The target is an Ig-like domain-containing protein from Bradyrhizobium.

Target sequence: MISTFTKTIGIVVFAGLVMAGPAAARSCIVPNIKTLDNQTVSGTMYVVSGKSCSIIVTSTRGPIFSARVVTPPSKGSVSINGNRVVYVARPGYIGDDRFVYARQGLDTINRPITRTIDVSVKVSDRL

Starting nanobody (VHH), numbered sequentially rather than by an antibody scheme: DVQLQASGGGSVQAGGSLRLSCVASQNIFSFFLVGWYRQVPGSQRERVALILDDYILYAGSVEGRFTISRDNAKNSIYLQMNNLKPEDSAVYYCRAERSGVYWGQGTQVTVSS

Backbone model:
Amino acid sequence: MISTFTKTIGIVVFAGLVMAGPAAARSCIVPNIKTLDNQTVSGTMYVVSGKSCSIIVTSTRGPIFSARVVTPPSKGSVSINGNRVVYVARPGYIGDDRFVYARQGLDTINRPITRTIDVSVKVSDRL
Amino acid sequence: DVQLQASGGGSVQAGGSLRLSCVASQNIFSFFLVGWYRQVPGSQRERVALILDDYILYAGSVEGRFTISRDNAKNSIYLQMNNLKPEDSAVYYCRAERSGVYWGQGTQVTVSS
């Protein structure tokens, strides 16, 4: 309570102070993947062992209407869930992994275009 | 074997500055992750600042006050800590990772009010 309700406005307190849960551990970092060329584009994913990490498939120029896995990873697993490419790191594994996905969308003059993204995965015990 | 040696800790009054250094026994750019963590007794080590290849990440509580950098010629990473607060008091550890994880010995930072 605020204390006493401070009648005027419950300011309070509720303000998050108590909501300082544990500092949120980061389990997934995917730096922006640049798609400035017409060839396979590289991406990097940093993920904590046993956790999942997603890449949101978006475009600034129009809808992206599909994604698919081209080369599955050898250590973890990857799947497509809506507009997300979801990698799950194998519990207990630390090290490198790799997968390739493709996305289909439109270019700046509304022609269908497919881009292939080669993802280098770095699996750590913490980030 | 990779060895990391951290230094630069010490005691300082609130509002003061310290600069931590960590020297690696091998090329610092061979690691995709380098950075600083800190720990107070009874807690887990928490991230302070990392360099992940070309991406830099800070804990929210230190952003704007701390700056991480690295120097390839000296095989070192640094943490410049400005406007220190008592809640920054902790043992600070440097970390490097490539195929394995390497930690330095801790260096104590104590900030008195």
């Amino acid at each position: 309570m605020i204390s006493t309700f401070t009648k005027t406005i419950g300011i309070v307190v509720f303000a998050g102070l108590v909501m300082a849960g544990p500092a949120a551990a980061r389990s997934c970092i995917v730096p922006n993947i640049k798609t400035l060329d017409n060839q396979t584009v590289s991406g990097t994913m940093y993920v904590v062992s046993g956790k999942s990490c997603s890449i949101i498939v978006t475009s600034t120029r129009g809808p992206i209407f599909s994604a698919r896995v081209v080369t599955p990873p050898s250590k973890g697993s990857v799947s497509i869930n809506g507009n997300r490419v979801v990698y799950v790191a194998r519990p207990g594994y630390i090290g490198d992994d790799r997968f390739v996905y493709a996305r289909q969308g439109l270019d700046t003059i509304n022609r269908p275009i497919t881009r292939t993204i080669d993802v280098s995965v770095k699996v750590s015990d913490r980030l | 074997d990779v060895q990391l040696q951290a230094s630069g800790g010490g005691s300082v009054q609130a509002g003061g500055s310290l600069r931590l250094s960590c020297v690696a026994s091998q090329n610092i750019f061979s690691f995709f992750l380098v950075g600083w963590y800190r720990q107070v007794p009874g807690s887990q080590r928490e991230r302070v600042a990392l360099i992940l290849d070309d991406y830099i990440l800070y804990a929210g509580s230190v952003e704007g006050r701390f700056t991480i950098s690295r120097d390839n010629a000296k095989n070192s990473i640094y943490l410049q800590m400005n406007n220190l607060k008592p809640e920054d008091s902790a043992v600070y550890y440097c970390r490097a990772e490539r195929s394995g994880v390497y930690w330095g010995q801790g260096t104590q930072v104590t900030v008195s009010s």

All structures were computed, and the effect of each mutation was inferred from the predicted interface rather than measured.

## Design 1

Asp53→Asn, in the binder's CDR2, improved predicted binding. Both side chains hydrogen-bonded to the target's Tyr46, so the contacts did not explain the gain. The neutral amide may be cheaper to desolvate than a carboxylate. This design became the parent sequence.

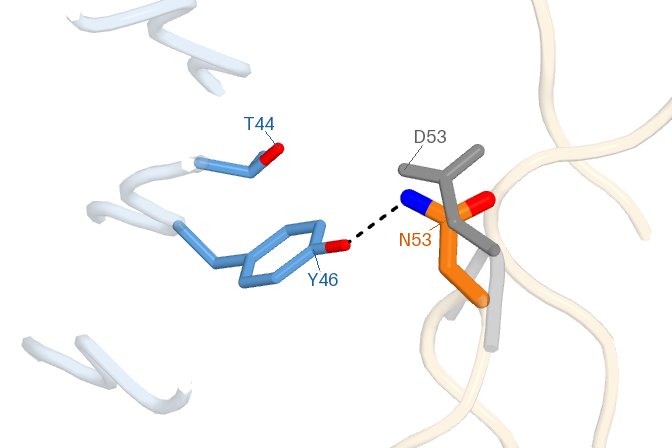
Asp53→Asn beside target Thr44 and Tyr46, with the old side chain gray, the new one orange and target residues blue. The close-ups each come from a single predicted structure, whose polar contacts are dashed; some don't hold up in repeat predictions, and the text doesn't count them.

## Design 2

Asn53→Asp, with Glu97→Val and Val101→Ala in CDR3, greatly underperformed in silico. The mutations restored the charge facing target Tyr46, removed the group that hydrogen-bonded to target Ser124, and shortened a residue with no consistent contact. No reliable binding mode emerged, and their effects could not be separated.

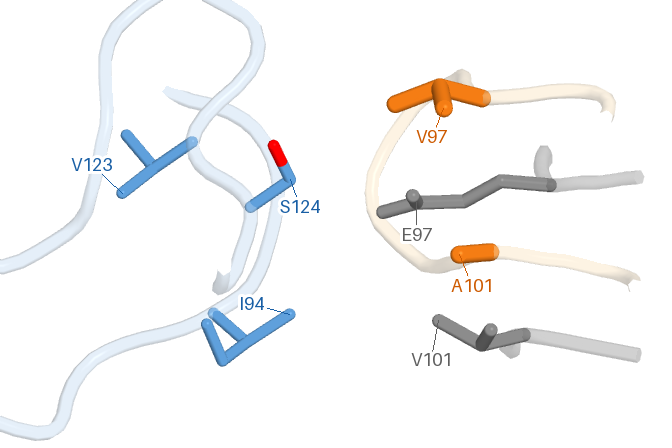
Glu97→Val and Val101→Ala, with target Ile94, Val123 and Ser124.

## Design 3

With Val101→Ala alone, predicted binding was much weaker. Val101 had not steadily touched the target, yet the model could no longer place the nanobody with confidence. An indirect effect on CDR3 was possible, but the contacts offered no explanation.

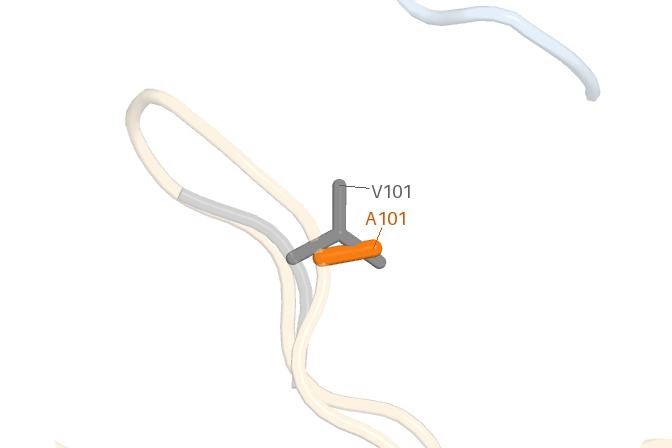
Val101→Ala, overlaid on the parent complex.

## Design 4

Three CDR2 mutations, Asn53→Leu, Tyr55→Phe and Leu57→Asp, were together expected to reduce affinity sharply. In the parent sequence, Asn53 hydrogen-bonded to target Tyr46, Tyr55 lay against target Ile29 and Pro31, and Leu57 rested on target Arg26. Leucine could not supply the side-chain hydrogen bond, but with the complex left uncertain, no one mutation could be blamed.

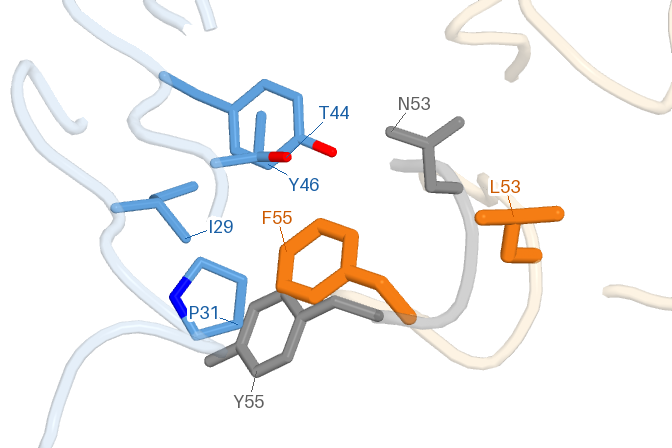
Tyr55→Phe and Asn53→Leu, overlaid on the parent complex near target Ile29, Pro31, Thr44 and Tyr46.

## Design 5

Predicted binding fell steeply with Leu50→Arg. This CDR2 leucine had made a hydrophobic contact with the target's terminal Leu127, and the variant had no dependable docking arrangement. A long, charged side chain probably suited that nonpolar partner poorly.

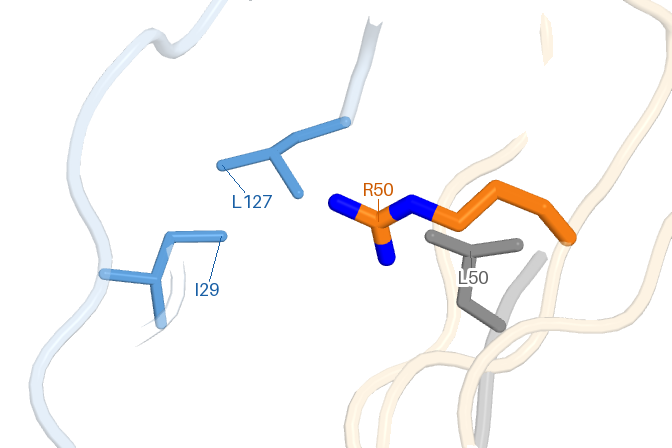
Leu50→Arg, with target Ile29 and Leu127.

## Design 6

Ser99→Asp, in CDR3, strongly reduced predicted binding. The serine had no regular partner on the target, and the variant's placement was unresolved. The added charge may have disturbed the loop in this sequence context, although no contact showed this.

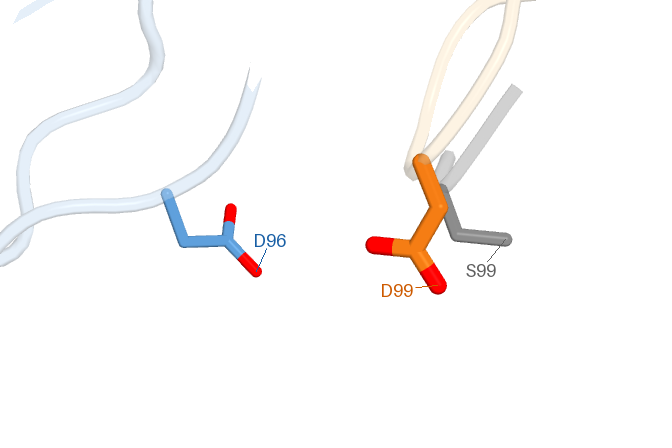
Ser99→Asp, overlaid on the parent complex near target Asp96.

## Design 7

Gly100→Ser underperformed the parent sequence in silico by a wide margin. Gly100 made no stable target contact, and the variant gave no credible complex. Glycine permits backbone angles that other residues resist, so the CDR3 turn may have depended on it.

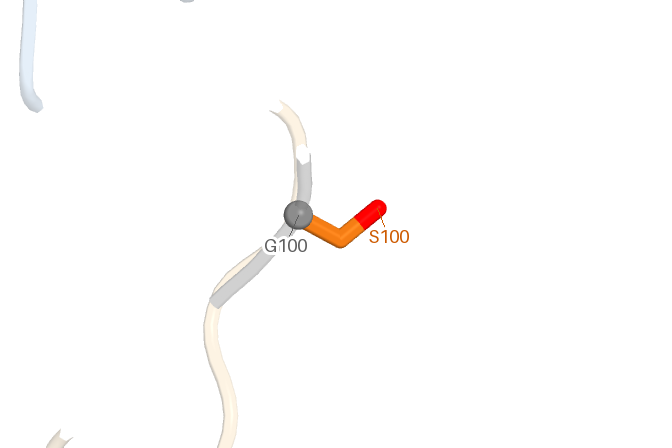
Gly100→Ser, overlaid on the parent complex.

## Design 8

Combining Ser99→Asp and Val101→Ala made predicted binding far weaker. Neither original residue had consistently engaged the target. As with each mutation separately, the binding mode became uncertain, so neither compensated for the other.

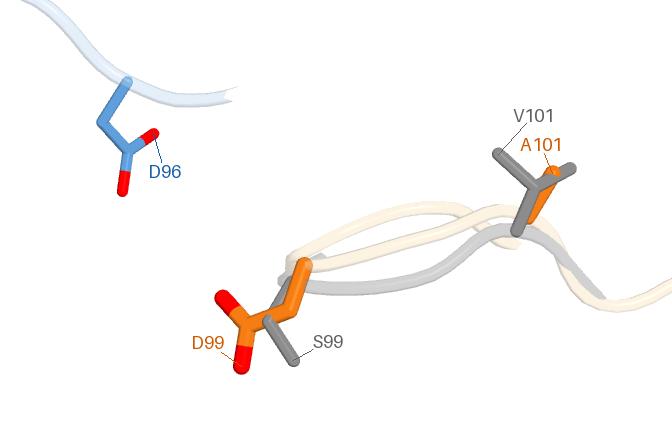
Ser99→Asp and Val101→Ala, overlaid on the parent complex near target Asp96.

## Design 9

Phe32→Trp, in CDR1, was expected to lower affinity greatly. The phenylalanine had nestled against the target's Tyr46 and Lys122. Tryptophan preserved aromatic character but yielded no trustworthy complex, suggesting that the site was sensitive to ring size or shape.

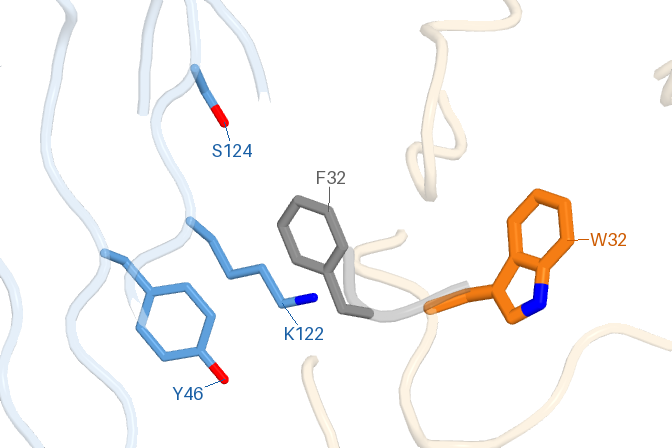
Phe32→Trp, overlaid on the parent complex with target Tyr46, Lys122 and Ser124.

## Design 10

Phe32→Thr, Tyr55→Phe and Arg95→Val together caused a large drop in predicted binding. The binder gave up the ring against target Tyr46 and Lys122 and the hydroxyl of the ring against target Ile29 and Pro31. It also lost the CDR3 arginine, which had formed a salt bridge with target Asp125 and a hydrogen bond to the backbone of target Arg126. Any of these losses could have contributed to the poorly defined complex.

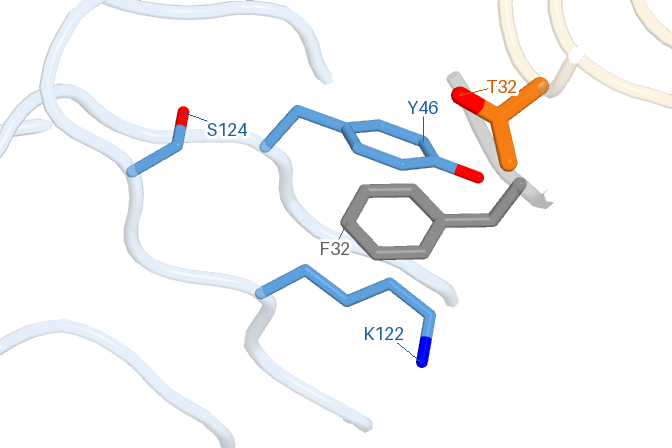
Phe32→Thr, with target Tyr46, Lys122 and Ser124.

## Design 11

Predicted binding was greatly reduced by Asn53→Asp with Glu97→Val, and no clear binding mode remained. This design amounted to the starting nanobody with valine at 97. In that background, giving up glutamate's hydrogen bond to target Ser124 apparently went uncompensated.

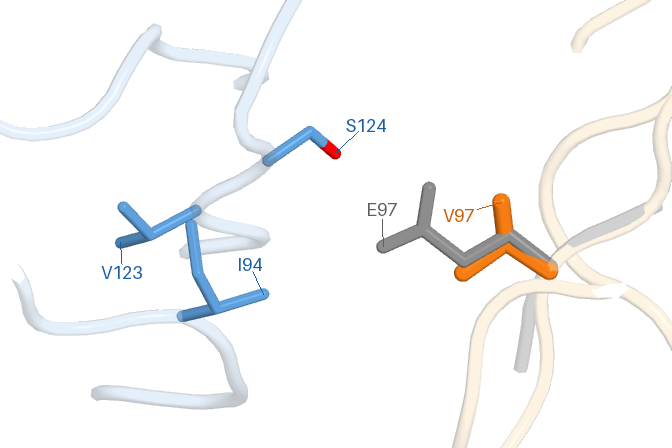
Glu97→Val, overlaid on the parent complex with target Ile94, Val123 and Ser124.

## Design 12

The combination of Leu57→Ile, Glu97→Ala and Val101→Ala substantially underperformed in silico. It reshaped the side chain against target Arg26 and truncated the one bonded to target Ser124. The model found no convincing arrangement, but Val101→Ala had done the same alone, so little could be learned about the other mutations.

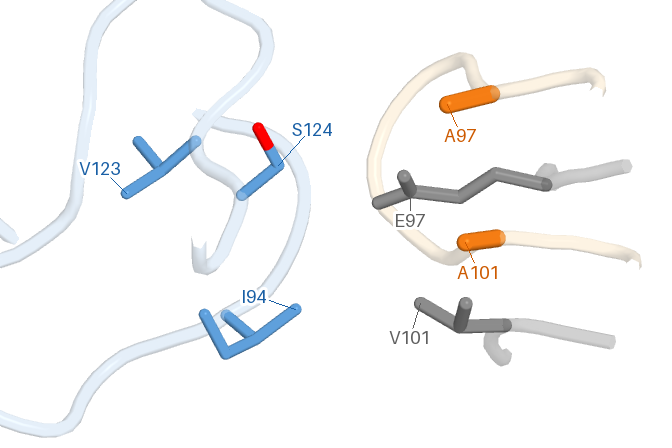
Glu97→Ala and Val101→Ala, with target Ile94, Val123 and Ser124.

## Design 13

Glu97→Leu alone left predicted binding much weaker. Glutamate had both leaned on and hydrogen-bonded to target Ser124, whereas leucine could offer only nonpolar contact. The nanobody's placement became unreliable, perhaps because nothing else in this parent sequence made up for the polar interaction.

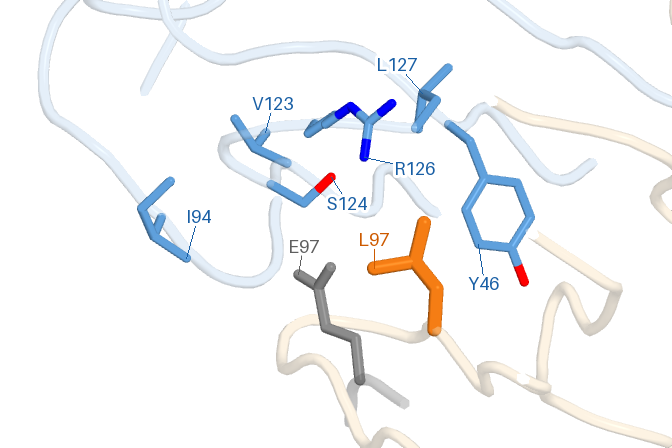
Glu97→Leu among target Tyr46, Ile94, Val123, Ser124, Arg126 and Leu127.

## Design 14

Val34→Leu in CDR1, together with Glu97→Val and Ser99→Asp, outperformed the parent sequence in silico. Val97 stayed against target Ser124 without the hydrogen bond, and Asp99 grazed target Ile94 and Gly95. Position 34 had no steady target contact before or after. Elsewhere, the binder's Phe32 extended its packing to target Val123 and Ser124, and the backbone of its Leu52 gained a hydrogen bond to target Tyr46.

Both CDR3 mutations had appeared in designs that fared badly, so their effect depended on context. Leu34 may have adjusted the packing beneath the loops, but it was never tested alone. All three mutations were carried forward.

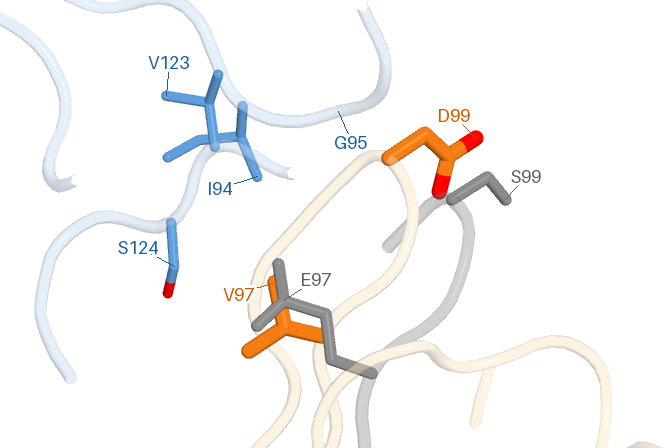
Glu97→Val and Ser99→Asp, with target Ile94, Gly95, Val123 and Ser124.

## Design 15

Phe29→Ser in CDR1, paired with Val101→Ala, was expected to enhance affinity. Neither residue at 29 consistently reached the target. Val101 had by now come to rest on target Asp125, whereas alanine only brushed that residue and target Ile94. The binder's Arg95 also lost a hydrogen bond to target Ser124, so the contacts did not account for the gain. Val101→Ala had been harmful in the earlier background, again pointing to context. Both mutations entered the parent sequence.

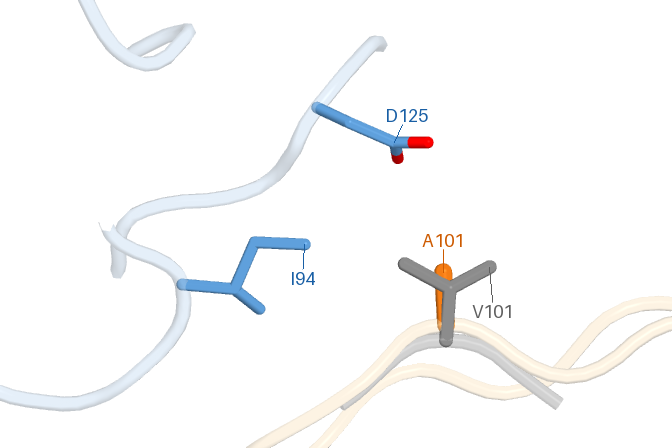
Val101→Ala beside target Ile94 and Asp125.

## Design 16

With Tyr55→Ile and Ala101→Trp, predicted binding was markedly reduced. Ile55 kept the contact with target Pro31 but lost target Ile29, and the backbone hydrogen bond from binder Leu52 to target Tyr46 disappeared. Trp101 pressed more fully against target Ile94 and Asp125. The extra CDR3 contact may have failed to offset the looser CDR2, or the bulky ring may itself have strained the fit.

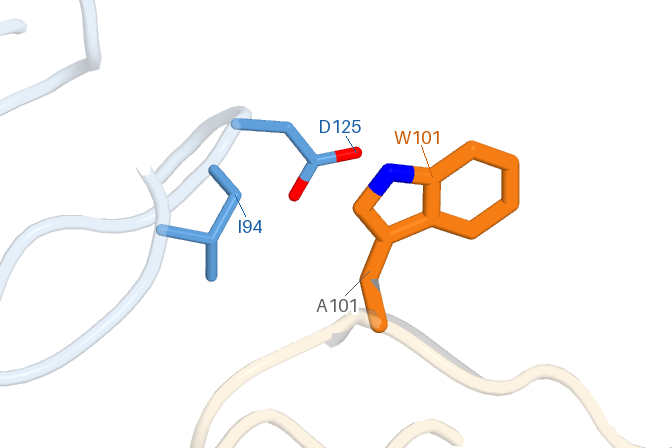
Ala101→Trp beside target Ile94 and Asp125.

## Design 17

Asn53→Trp with Leu57→Asp weakened predicted binding. Trp53 traded the hydrogen bond to target Tyr46 for packing against target Lys122. Leu57 had only skimmed target Arg26 and Ile29, while Asp57 formed a salt bridge with that arginine. The binder's framework Arg47, however, lost its hydrogen bond to the backbone of target Leu127. Exposed salt bridges often contribute little, and this one apparently could not repay the lost hydrogen bonds.

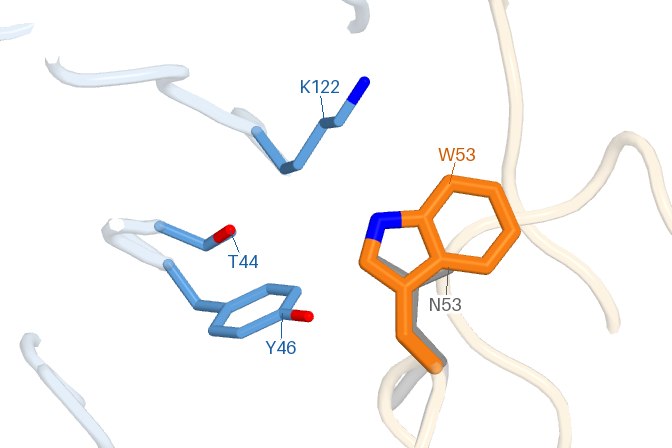
Asn53→Trp, with target Thr44, Tyr46 and Lys122.

## Design 18

Leu57→Tyr and the CDR3 mutation Arg98→Met underperformed in silico. Like their predecessors, Tyr57 made only glancing contact with target Arg26 and Ile29, and Met98 with target Ile94 and Gly95. The nanobody nevertheless shifted. Its Arg47 gained packing on target Leu127, but its Tyr55 left target Ile29. The hydrogen bonds from its Leu52 backbone to target Tyr46 and from its Arg95 to the target Arg126 backbone were also lost. Peripheral mutations thus seemed able to unseat central contacts.

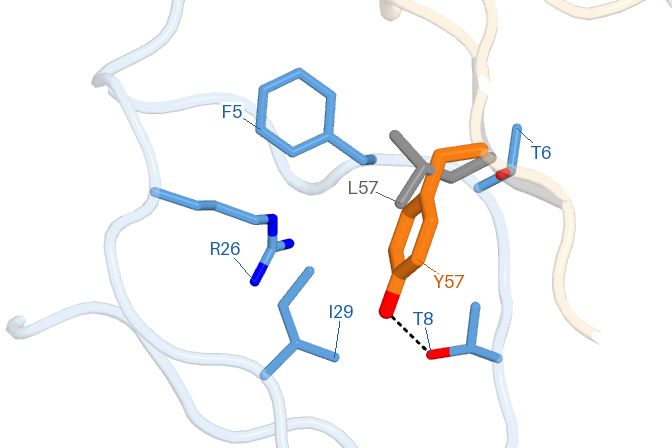
Leu57→Tyr, with the parent nanobody overlaid on the new pose near target Phe5, Thr6, Thr8, Arg26 and Ile29.

## Design 19

Ser30→Thr left predicted binding essentially unchanged. Neither side chain at this CDR1 position steadily contacted the target, so the extra methyl group probably had little to affect. The parent sequence was retained.

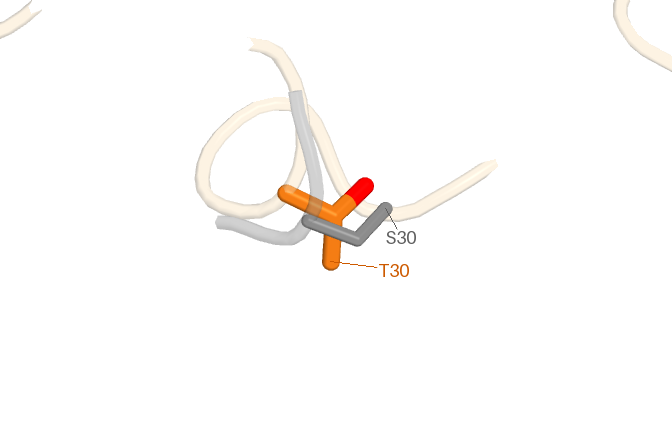
Ser30→Thr in the nanobody.

## What the predictions favor

Design 15 was the best overall, carrying Phe29→Ser, Val34→Leu, Asp53→Asn, Glu97→Val, Ser99→Asp and Val101→Ala. Its predicted binding was far stronger than that of the starting nanobody, although the modelled interface was only moderately confident.

Final sequence: DVQLQASGGGSVQAGGSLRLSCVASQNISSFFLLGWYRQVPGSQRERVALILNDYILYAGSVEGRFTISRDNAKNSIYLQMNNLKPEDSAVYYCRAVRDGAYWGQGTQVTVSS

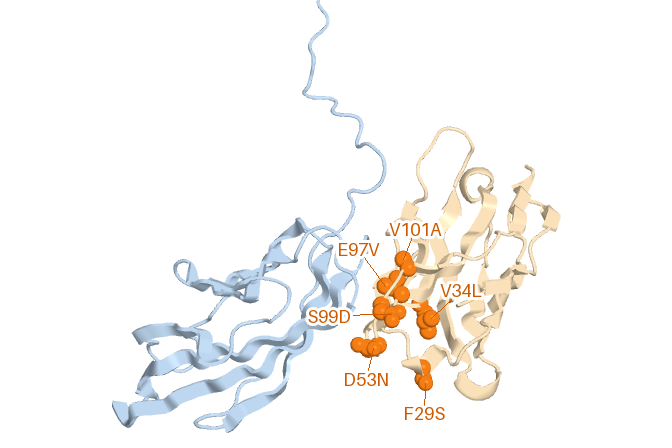
The final complex, with the target pale blue, the binder pale orange and side chains that differ from the start as orange spheres.

The predictions favor a binder that grips the target's Tyr46 and its C-terminal stretch from Lys122 to Leu127. Around Tyr46, that means phenylalanine at binder position 32, leucine at 52 for packing and a backbone hydrogen bond, and a neutral hydrogen-bonding amide at 53. The binder's Tyr55 supplies a broad ring for the neighboring target Ile29 and Pro31.

Along the terminal stretch, the favored binder offers Arg95 to target Asp125 and the Arg126 backbone, and framework Tyr37 and Trp103 to pack on target Arg126. Target Leu127 takes the nonpolar Leu50 and a hydrogen bond to its backbone from Arg47. A compact valine at binder position 97 suits target Ser124, but was favored only alongside Leu34 and Asp99.

The predictions argue against tryptophan at binder position 32, arginine at 50 and serine in place of Gly100, and against combinations that add peripheral contacts while giving up the hydrogen bonds to target Tyr46. Mutations at binder positions 97, 99 and 101 are best judged in their full sequence context, since the same substitution appeared in both stronger and much weaker predicted binders.